# Reading a two-helix binder against a TetR-like protein

On one long helix of the target, an arginine stands between leucines and a phenylalanine, a positive charge set in a largely greasy surface. Any binder lying here must satisfy both characters at once. The target is a TetR family transcriptional regulator-like protein from Gammaproteobacteria, and the sequence shown may be only one domain of it. The structures and binding outcomes below were all computed from predicted interfaces; none has been measured.

Target sequence: MDTREQLLSCVREFEQNSESITISKVAHKCGLSHSLIYNRHPDIKEMINNLKKKQKEQALVDQQKDQTKKLLKRNENLERKLAEAKGKDDKETIAMLMAHIHELYSMYDSLLEERNAFAQRILELES

Starting binder sequence: SKSASEIVRKESKELKKKQAKFLIELKKLFIELQKLQEKEDSDGDEETDETIPEMIEKFAKEYKAMFKIILSLQKFIQKLKKAIKELEKKQ

The arginine is target Arg115, with Leu111, Leu112 and Phe118 nearby. The binder is a minibinder of 91 residues whose two helices both lie against the target. In the starting model, binder helix 1 ran from target Glu126, past Arg115 and Tyr108, to Met98 and Lys91. Binder helix 2 ran the other way, from Asp90 past Leu71 and Arg115 to Leu125. At each step, changes were made to the best design so far, called the parent sequence.

## Helix 2 beside Arg115, Thr68 and Leu97

Step 1 made two changes, Phe30Asn and Ile77Glu. Binder Phe30 had rested on target Met98, while Ile77 had touched Leu111, Glu114, Arg115 and Phe118. Predicted affinity was lower, and the parent sequence stayed as it was. The model gave no reliable placement for either new side chain. A likely reason is that both changes put polar groups where greasy ones had been, with Glu77 also bringing a negative charge towards Glu114.

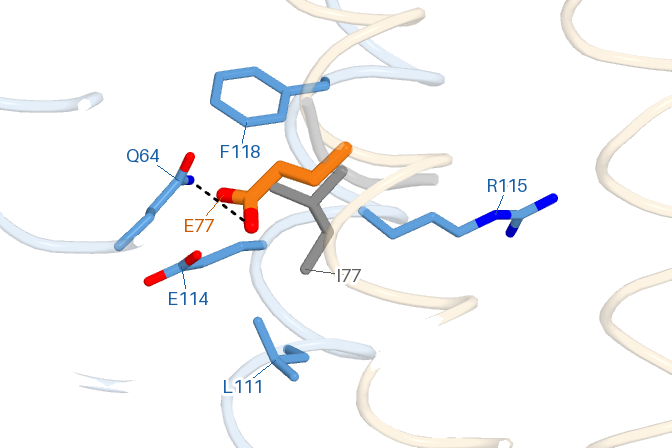
Ile77Glu near target Leu111, Glu114, Arg115 and Phe118, with the old side chain in gray, the new one in orange and the target's residues in blue. Each close-up shows one of several predicted models, with close polar atoms joined by dashes; the description keeps to bonds found in a majority of the models.

Step 2 combined Ile56Leu with Phe59Trp. Ile56 had touched target Asp90 and Thr93, and Phe59 had covered Leu97 and Ile101. Predicted affinity was about the same, so the parent sequence was kept. Leu56 now reached Leu82, Thr93 and Leu97, while Trp59 held the same two residues as Phe59. Greasy side chains had replaced greasy ones, which probably explains the small effect.

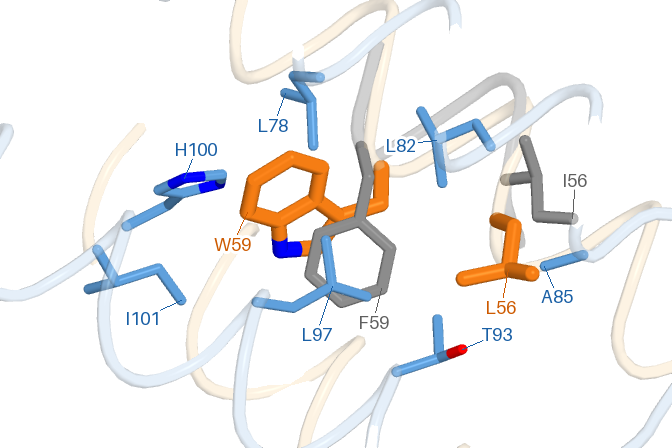
Ile56Leu and Phe59Trp near target Leu82, Thr93, Leu97 and Ile101, with the old binder laid onto the new pose.

Step 3 brought Gln74Lys and Leu80Ile. Gln74 had hydrogen-bonded to target Thr68, and Leu80 had lain against Arg115, Phe118 and Ile122. Predicted affinity came out lower, and neither change was carried forward. With no dependable pose for the new residues, the contacts cannot say which change mattered.

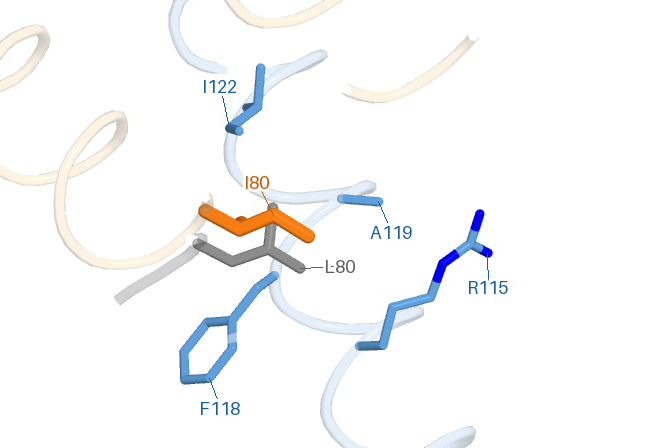
Leu80Ile near target Arg115, Phe118, Ala119 and Ile122.

Step 4 paired Ile56Pro with Gln74Arg. In the parent sequence, Ile56 still met target Asp90 and Thr93, and Gln74 still bonded to Thr68. The result was again a lower predicted affinity, and the parent sequence did not change. Neither new residue was placed reliably. Proline fits poorly within a helix, so Pro56 may have disturbed helix 2, but the part played by Arg74 remains open.

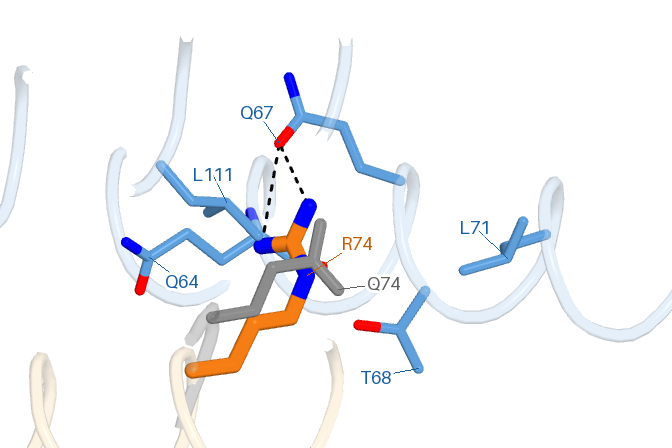
Gln74Arg near target Gln64, Thr68, Leu71 and Leu111.

## From Lys91 to the Glu126 end

Step 5 introduced Glu40Leu and Phe76Ala. Glu40, late in helix 1, had rested against target Lys91; Phe76, in helix 2, had touched Arg115. Predicted affinity was higher, and both changes entered the parent sequence. Leu40 now met Asp90, Lys91 and Ile94, whereas Ala76 made no lasting contact with the target. The greasy match between Leu40 and Ile94 may have helped, though the two changes were not separated.

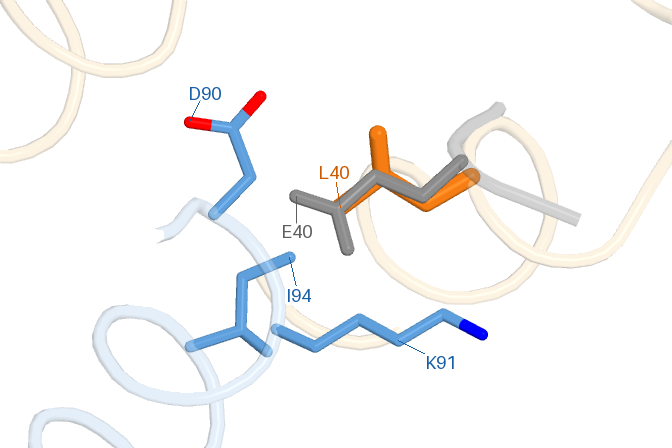
Glu40Leu near target Asp90, Lys91 and Ile94, with the old binder laid onto the new pose.

Step 6 changed both ends of the binder, with Ser5Asp and Leu87Phe. Ser5 had hydrogen-bonded to target Glu126 through both its backbone and its side chain, and Leu87 had covered Ile122, Leu125 and Glu126. Predicted affinity was much lower, and the parent sequence stood. Asp5 lost its hold on the target, and Phe87 kept only Leu125. Negative Asp5 would be expected to repel negative Glu126, although Phe87 may share the cost.

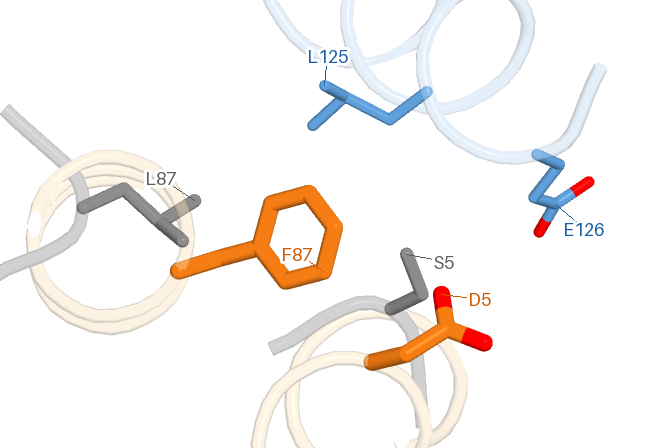
Ser5Asp and Leu87Phe near target Leu125 and Glu126, with the old binder laid onto the new pose.

Step 7 made three changes in helix 2: Phe59Met, Phe67His and Ile84Glu. Phe59 had touched target Leu82, Leu97, His100 and Ile101; Phe67 had covered Leu71, Leu72 and Asn75; Ile84 had met Phe118, Arg121 and Ile122. This set, too, gave a much lower predicted affinity and was dropped. Met59 only grazed Leu97, and His67 kept Leu71 alone. Glu84 held its neighbors and gained a salt bridge to Arg121. That added charge pairing evidently did not make up for the other losses, which may include the cost of placing a charge beside Phe118 and Ile122.

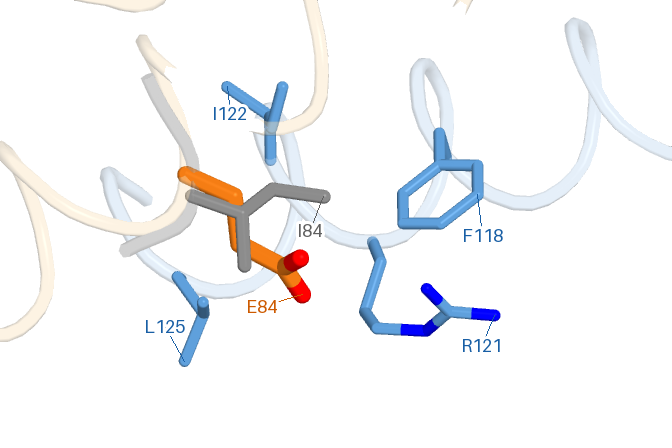
Ile84Glu near target Phe118, Arg121, Ile122 and Leu125, with the old binder laid onto the new pose.

## The Tyr108 and Leu71 surfaces

Step 8 turned to helix 1 with Gln19Leu and Leu23Lys. Gln19 had touched target Tyr108, and Leu23 had rested on Tyr105. Predicted affinity was higher, so both changes were carried forward. Leu19 spread over Tyr108, Leu111, Leu112 and Arg115, and Lys23 moved to Tyr108. Elsewhere, binder Arg9 formed a salt bridge with Glu126. Leucine's greasy character suits the leucines around position 19, a probable but not isolated source of the gain.

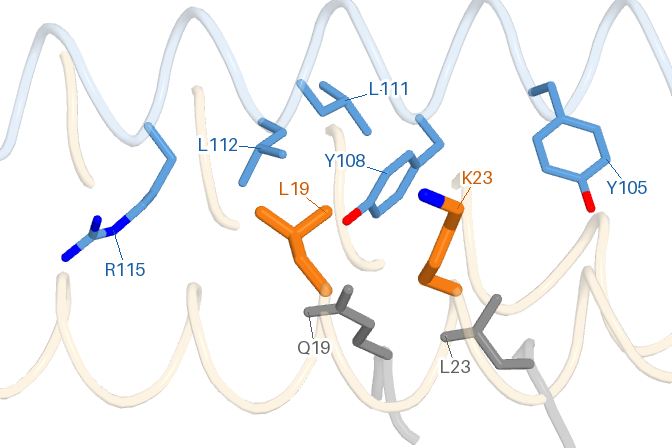
Gln19Leu and Leu23Lys near target Tyr105, Tyr108, Leu111, Leu112 and Arg115.

Step 9 changed the start of helix 2 with Pro53Asp and Ile56Leu. Pro53 had made only slight contact with target Asp90, while Ile56 had touched Asp90, Thr93 and Ile94. Predicted affinity fell by a large margin, and the parent sequence was retained. Asp53 made no stable contact, and Leu56 shifted to Ala85, Thr93 and Leu97. The salt bridge from Arg9 to Glu126 also vanished. Repulsion between Asp53 and Asp90 is one possible cause, but it does not account for the distant losses.

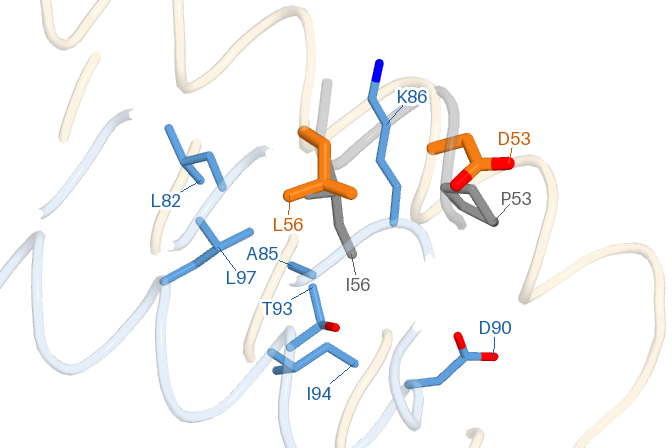
Pro53Asp and Ile56Leu near target Ala85, Asp90, Thr93, Ile94 and Leu97.

Step 10 made Glu57Lys, Phe67Gln and Ile77Leu. Glu57 had no lasting target contact; Phe67 had covered target Leu71, Leu72 and Asn75; Ile77 had touched Leu111, Glu114 and Phe118. Predicted affinity was higher, and all three changes joined the parent sequence. Gln67 hydrogen-bonded to the backbone of Leu71 while still touching Leu71 and Asn75. Leu77 kept its contacts and added Arg115, and Lys57 remained free of the target. Polar Gln67 suits a site that includes Asn75, but the credit cannot be divided among the three.

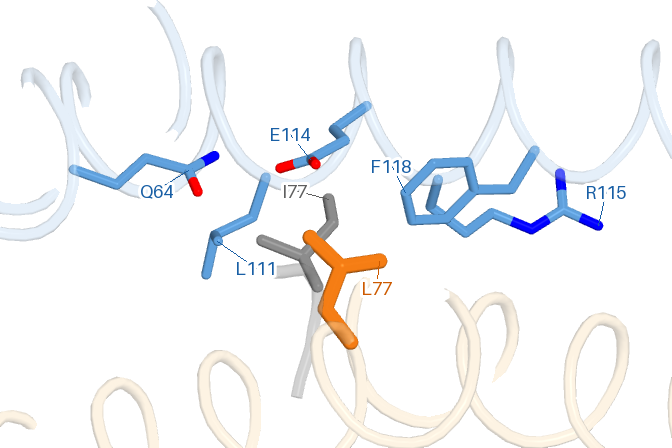
Ile77Leu near target Leu111, Glu114, Arg115 and Phe118.

## Around Arg115 and Tyr108

Step 11 tried Ser12Ala and Ile84Val. Ser12 had hydrogen-bonded to target Arg115 through its backbone and its side chain, and Ile84 had touched Phe118 and Ile122. There was little difference in predicted affinity, and the parent sequence was left alone. Ala12 kept the backbone bond, while Val84 held its two neighbors and also met Arg121. The surviving contacts fit the small effect.

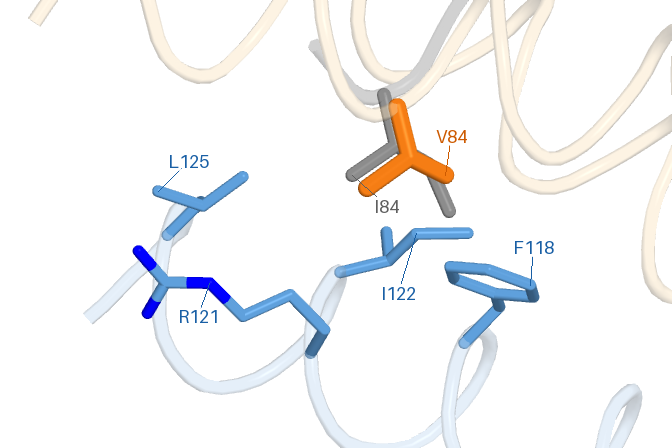
Ile84Val near target Phe118, Arg121, Ile122 and Leu125.

Step 12 combined Lys13Arg with Leu19Val. Lys13 had scarcely reached target Arg115, whereas Leu19 had covered Tyr108, Leu111, Leu112 and Arg115. Predicted affinity was much lower, and the changes were discarded. Val19 touched only Tyr108, Arg13 made no stable contact, and both of Ser12's bonds to Arg115 were lost. Valine is smaller than leucine and probably left part of this surface uncovered.

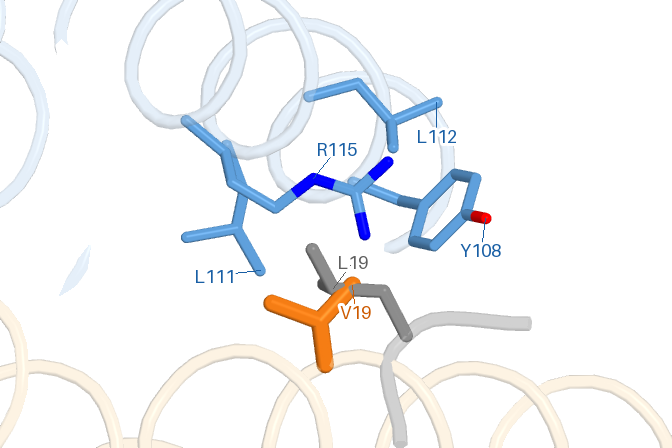
Leu19Val near target Tyr108, Leu111, Leu112 and Arg115.

Step 13 joined Arg9Tyr, Pro53Asp and Gln74Ala. Arg9 had paired with target Glu126, and Pro53 had lightly brushed Asp90. Gln74 had bonded to Thr68 and to the backbone of Gln64 while touching Leu111. Predicted affinity was lower, and the parent sequence was unchanged. Tyr9 gave up the salt bridge for a faint contact with Ile122, Asp53 sat near the equally negative Asp90, and Ala74 kept only Leu111. Lost polar bonds and like charges probably both contributed.

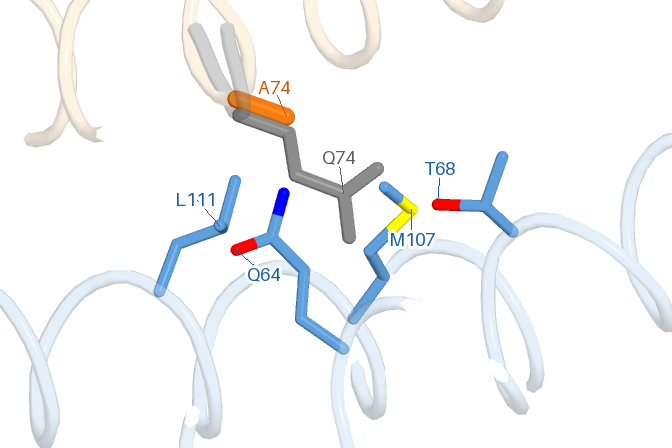
Gln74Ala near target Gln64, Thr68, Met107 and Leu111.

Step 14 made Leu19Trp and Met66Ile. Leu19 had covered target Tyr108, Leu111, Leu112 and Arg115, and Met66 had made slight contact with Leu104. Predicted affinity dropped sharply, so neither change was kept. Trp19 touched the same four residues and even hydrogen-bonded to Tyr108, and Ile66 rested more fully on Leu104. Yet Ser12 lost its bonds to Arg115. Tryptophan's bulk may have upset the neighboring fit, although the contacts at position 19 alone do not explain the drop.

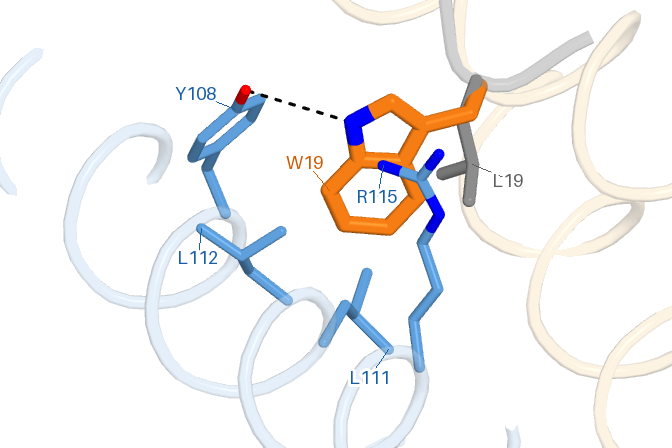
Leu19Trp near target Tyr108, Leu111, Leu112 and Arg115, with the old binder laid onto the new pose.

## From Arg121 back to Tyr105

Step 15 made Gln34Lys, Ile84Val and Glu88Ala. Gln34 had no lasting target contact, Ile84 had met target Phe118 and Ile122, and Glu88 had formed a salt bridge with Arg121 while touching Leu125. Predicted affinity barely moved, and the parent sequence remained. Lys34 now touched Met98, Val84 again added Arg121, and Ala88 kept Leu125 but lost the salt bridge. The new contacts may have offset that loss.

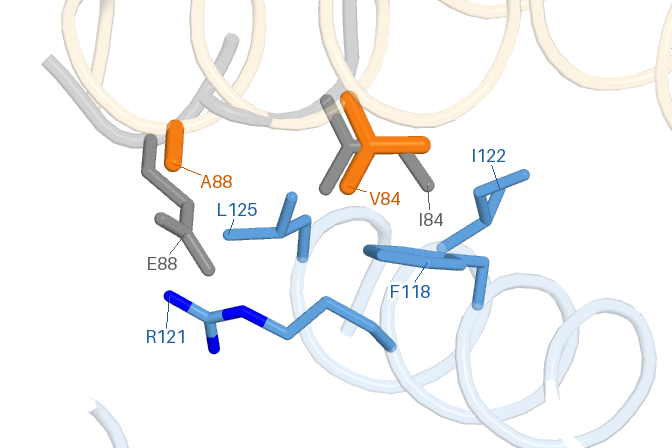
Ile84Val and Glu88Ala near target Phe118, Arg121, Ile122 and Leu125.

Step 16 changed helix 1 with Lys16Gln and Phe30His. Lys16 had touched target Arg115 despite their shared positive charge, and Phe30 had covered Met98, Ile101 and Tyr105. Predicted affinity was essentially level, and the changes were not adopted. Gln16 still touched Arg115 without the like charge, and His30 kept all three neighbors and hydrogen-bonded to Tyr105. The contacts do not show why these apparent improvements brought no gain.

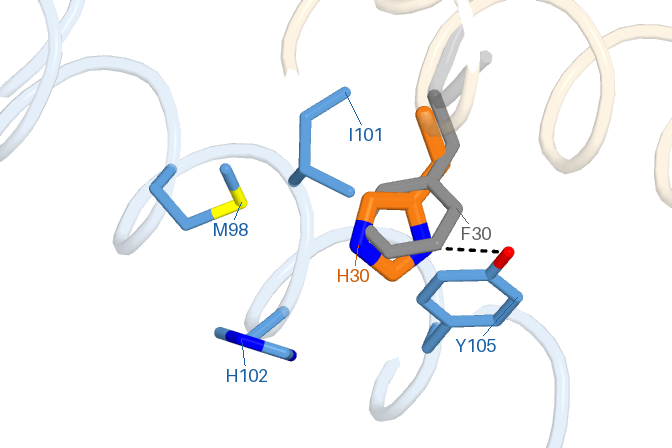
Phe30His near target Met98, Ile101, His102 and Tyr105.

Step 17 made Lys16Tyr, Leu26Tyr and Gln78Thr. Lys16 had touched target Arg115, Leu26 had covered Ile101, Leu104 and Tyr105, and Gln78 had made slight contact with Gln64. Predicted affinity was lower, and the parent sequence stood. Tyr16 reached Leu112 and Arg115, and Thr78 hydrogen-bonded to Gln64, but Tyr26 lost Leu104. Binder Phe59 also lost Leu97 and Ile101. A larger, more polar residue at position 26 may fit this greasy patch less well, though three changes were made together.

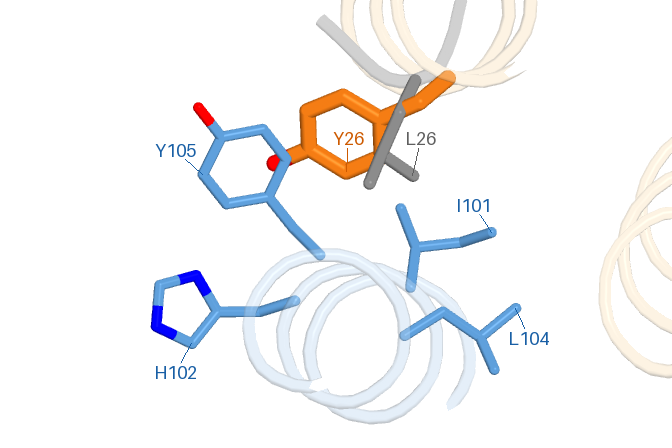
Leu26Tyr near target Ile101, Leu104 and Tyr105.

## The whole interface

The best design overall was the parent sequence set at step 10, with a much higher predicted affinity than the starting binder. It carries Gln19Leu, Leu23Lys, Glu40Leu, Glu57Lys, Phe67Gln, Phe76Ala and Ile77Leu.

Final binder sequence: SKSASEIVRKESKELKKKLAKFKIELKKLFIELQKLQEKLDSDGDEETDETIPEMIKKFAKEYKAMQKIILSLQKALQKLKKAIKELEKKQ

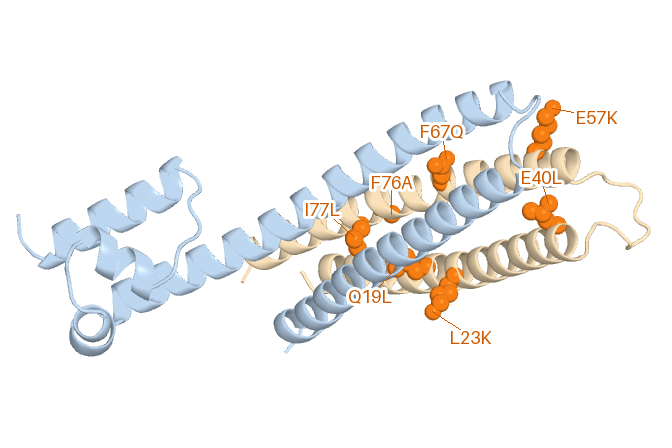
The whole final complex, with the target in pale blue, the binder in pale orange and the side chains that differ from the start as orange spheres.

## What this target wants from a binder

No change was ever tested alone, so these lessons are what the predictions favor, not settled rules.

The predictions favor a greasy core that matches the target's own. At position 19, leucine looks best suited to Tyr108, Leu111, Leu112 and Arg115: the sets containing the smaller valine or the larger tryptophan both did much worse. Leucine also served well at position 77, where glutamate appeared in a losing set. Position 84 tolerated isoleucine or valine, but glutamate came with a large loss despite its salt bridge. Near Met98 and Leu97, position 30 accepted phenylalanine or histidine, and position 59 accepted phenylalanine or tryptophan. Leucine at position 40 suits the patch around Ile94.

Polar side chains seem to belong at the edges. Glutamine at position 67 can bond to the backbone of Leu71, and glutamine at position 74 links Thr68 and Gln64. Lysine, arginine and alanine at position 74 all appeared in weaker sets, always with other changes. Arginine at position 9 offers a positive partner for Glu126. The side-chain bond from Ser12 and the salt bridge from Glu88 look less essential, since sets that removed them held level.

The main things to avoid are negative charges facing the target's acids. Aspartate at position 5, near Glu126, and at position 53, near Asp90, appeared only in sets with lower predicted affinity. Proline at position 56, within helix 2, is also a doubtful choice. Finally, an extra contact is no guarantee: Trp19 and Glu84 each gained a polar link to the target, yet the sets containing them were predicted to bind much more weakly.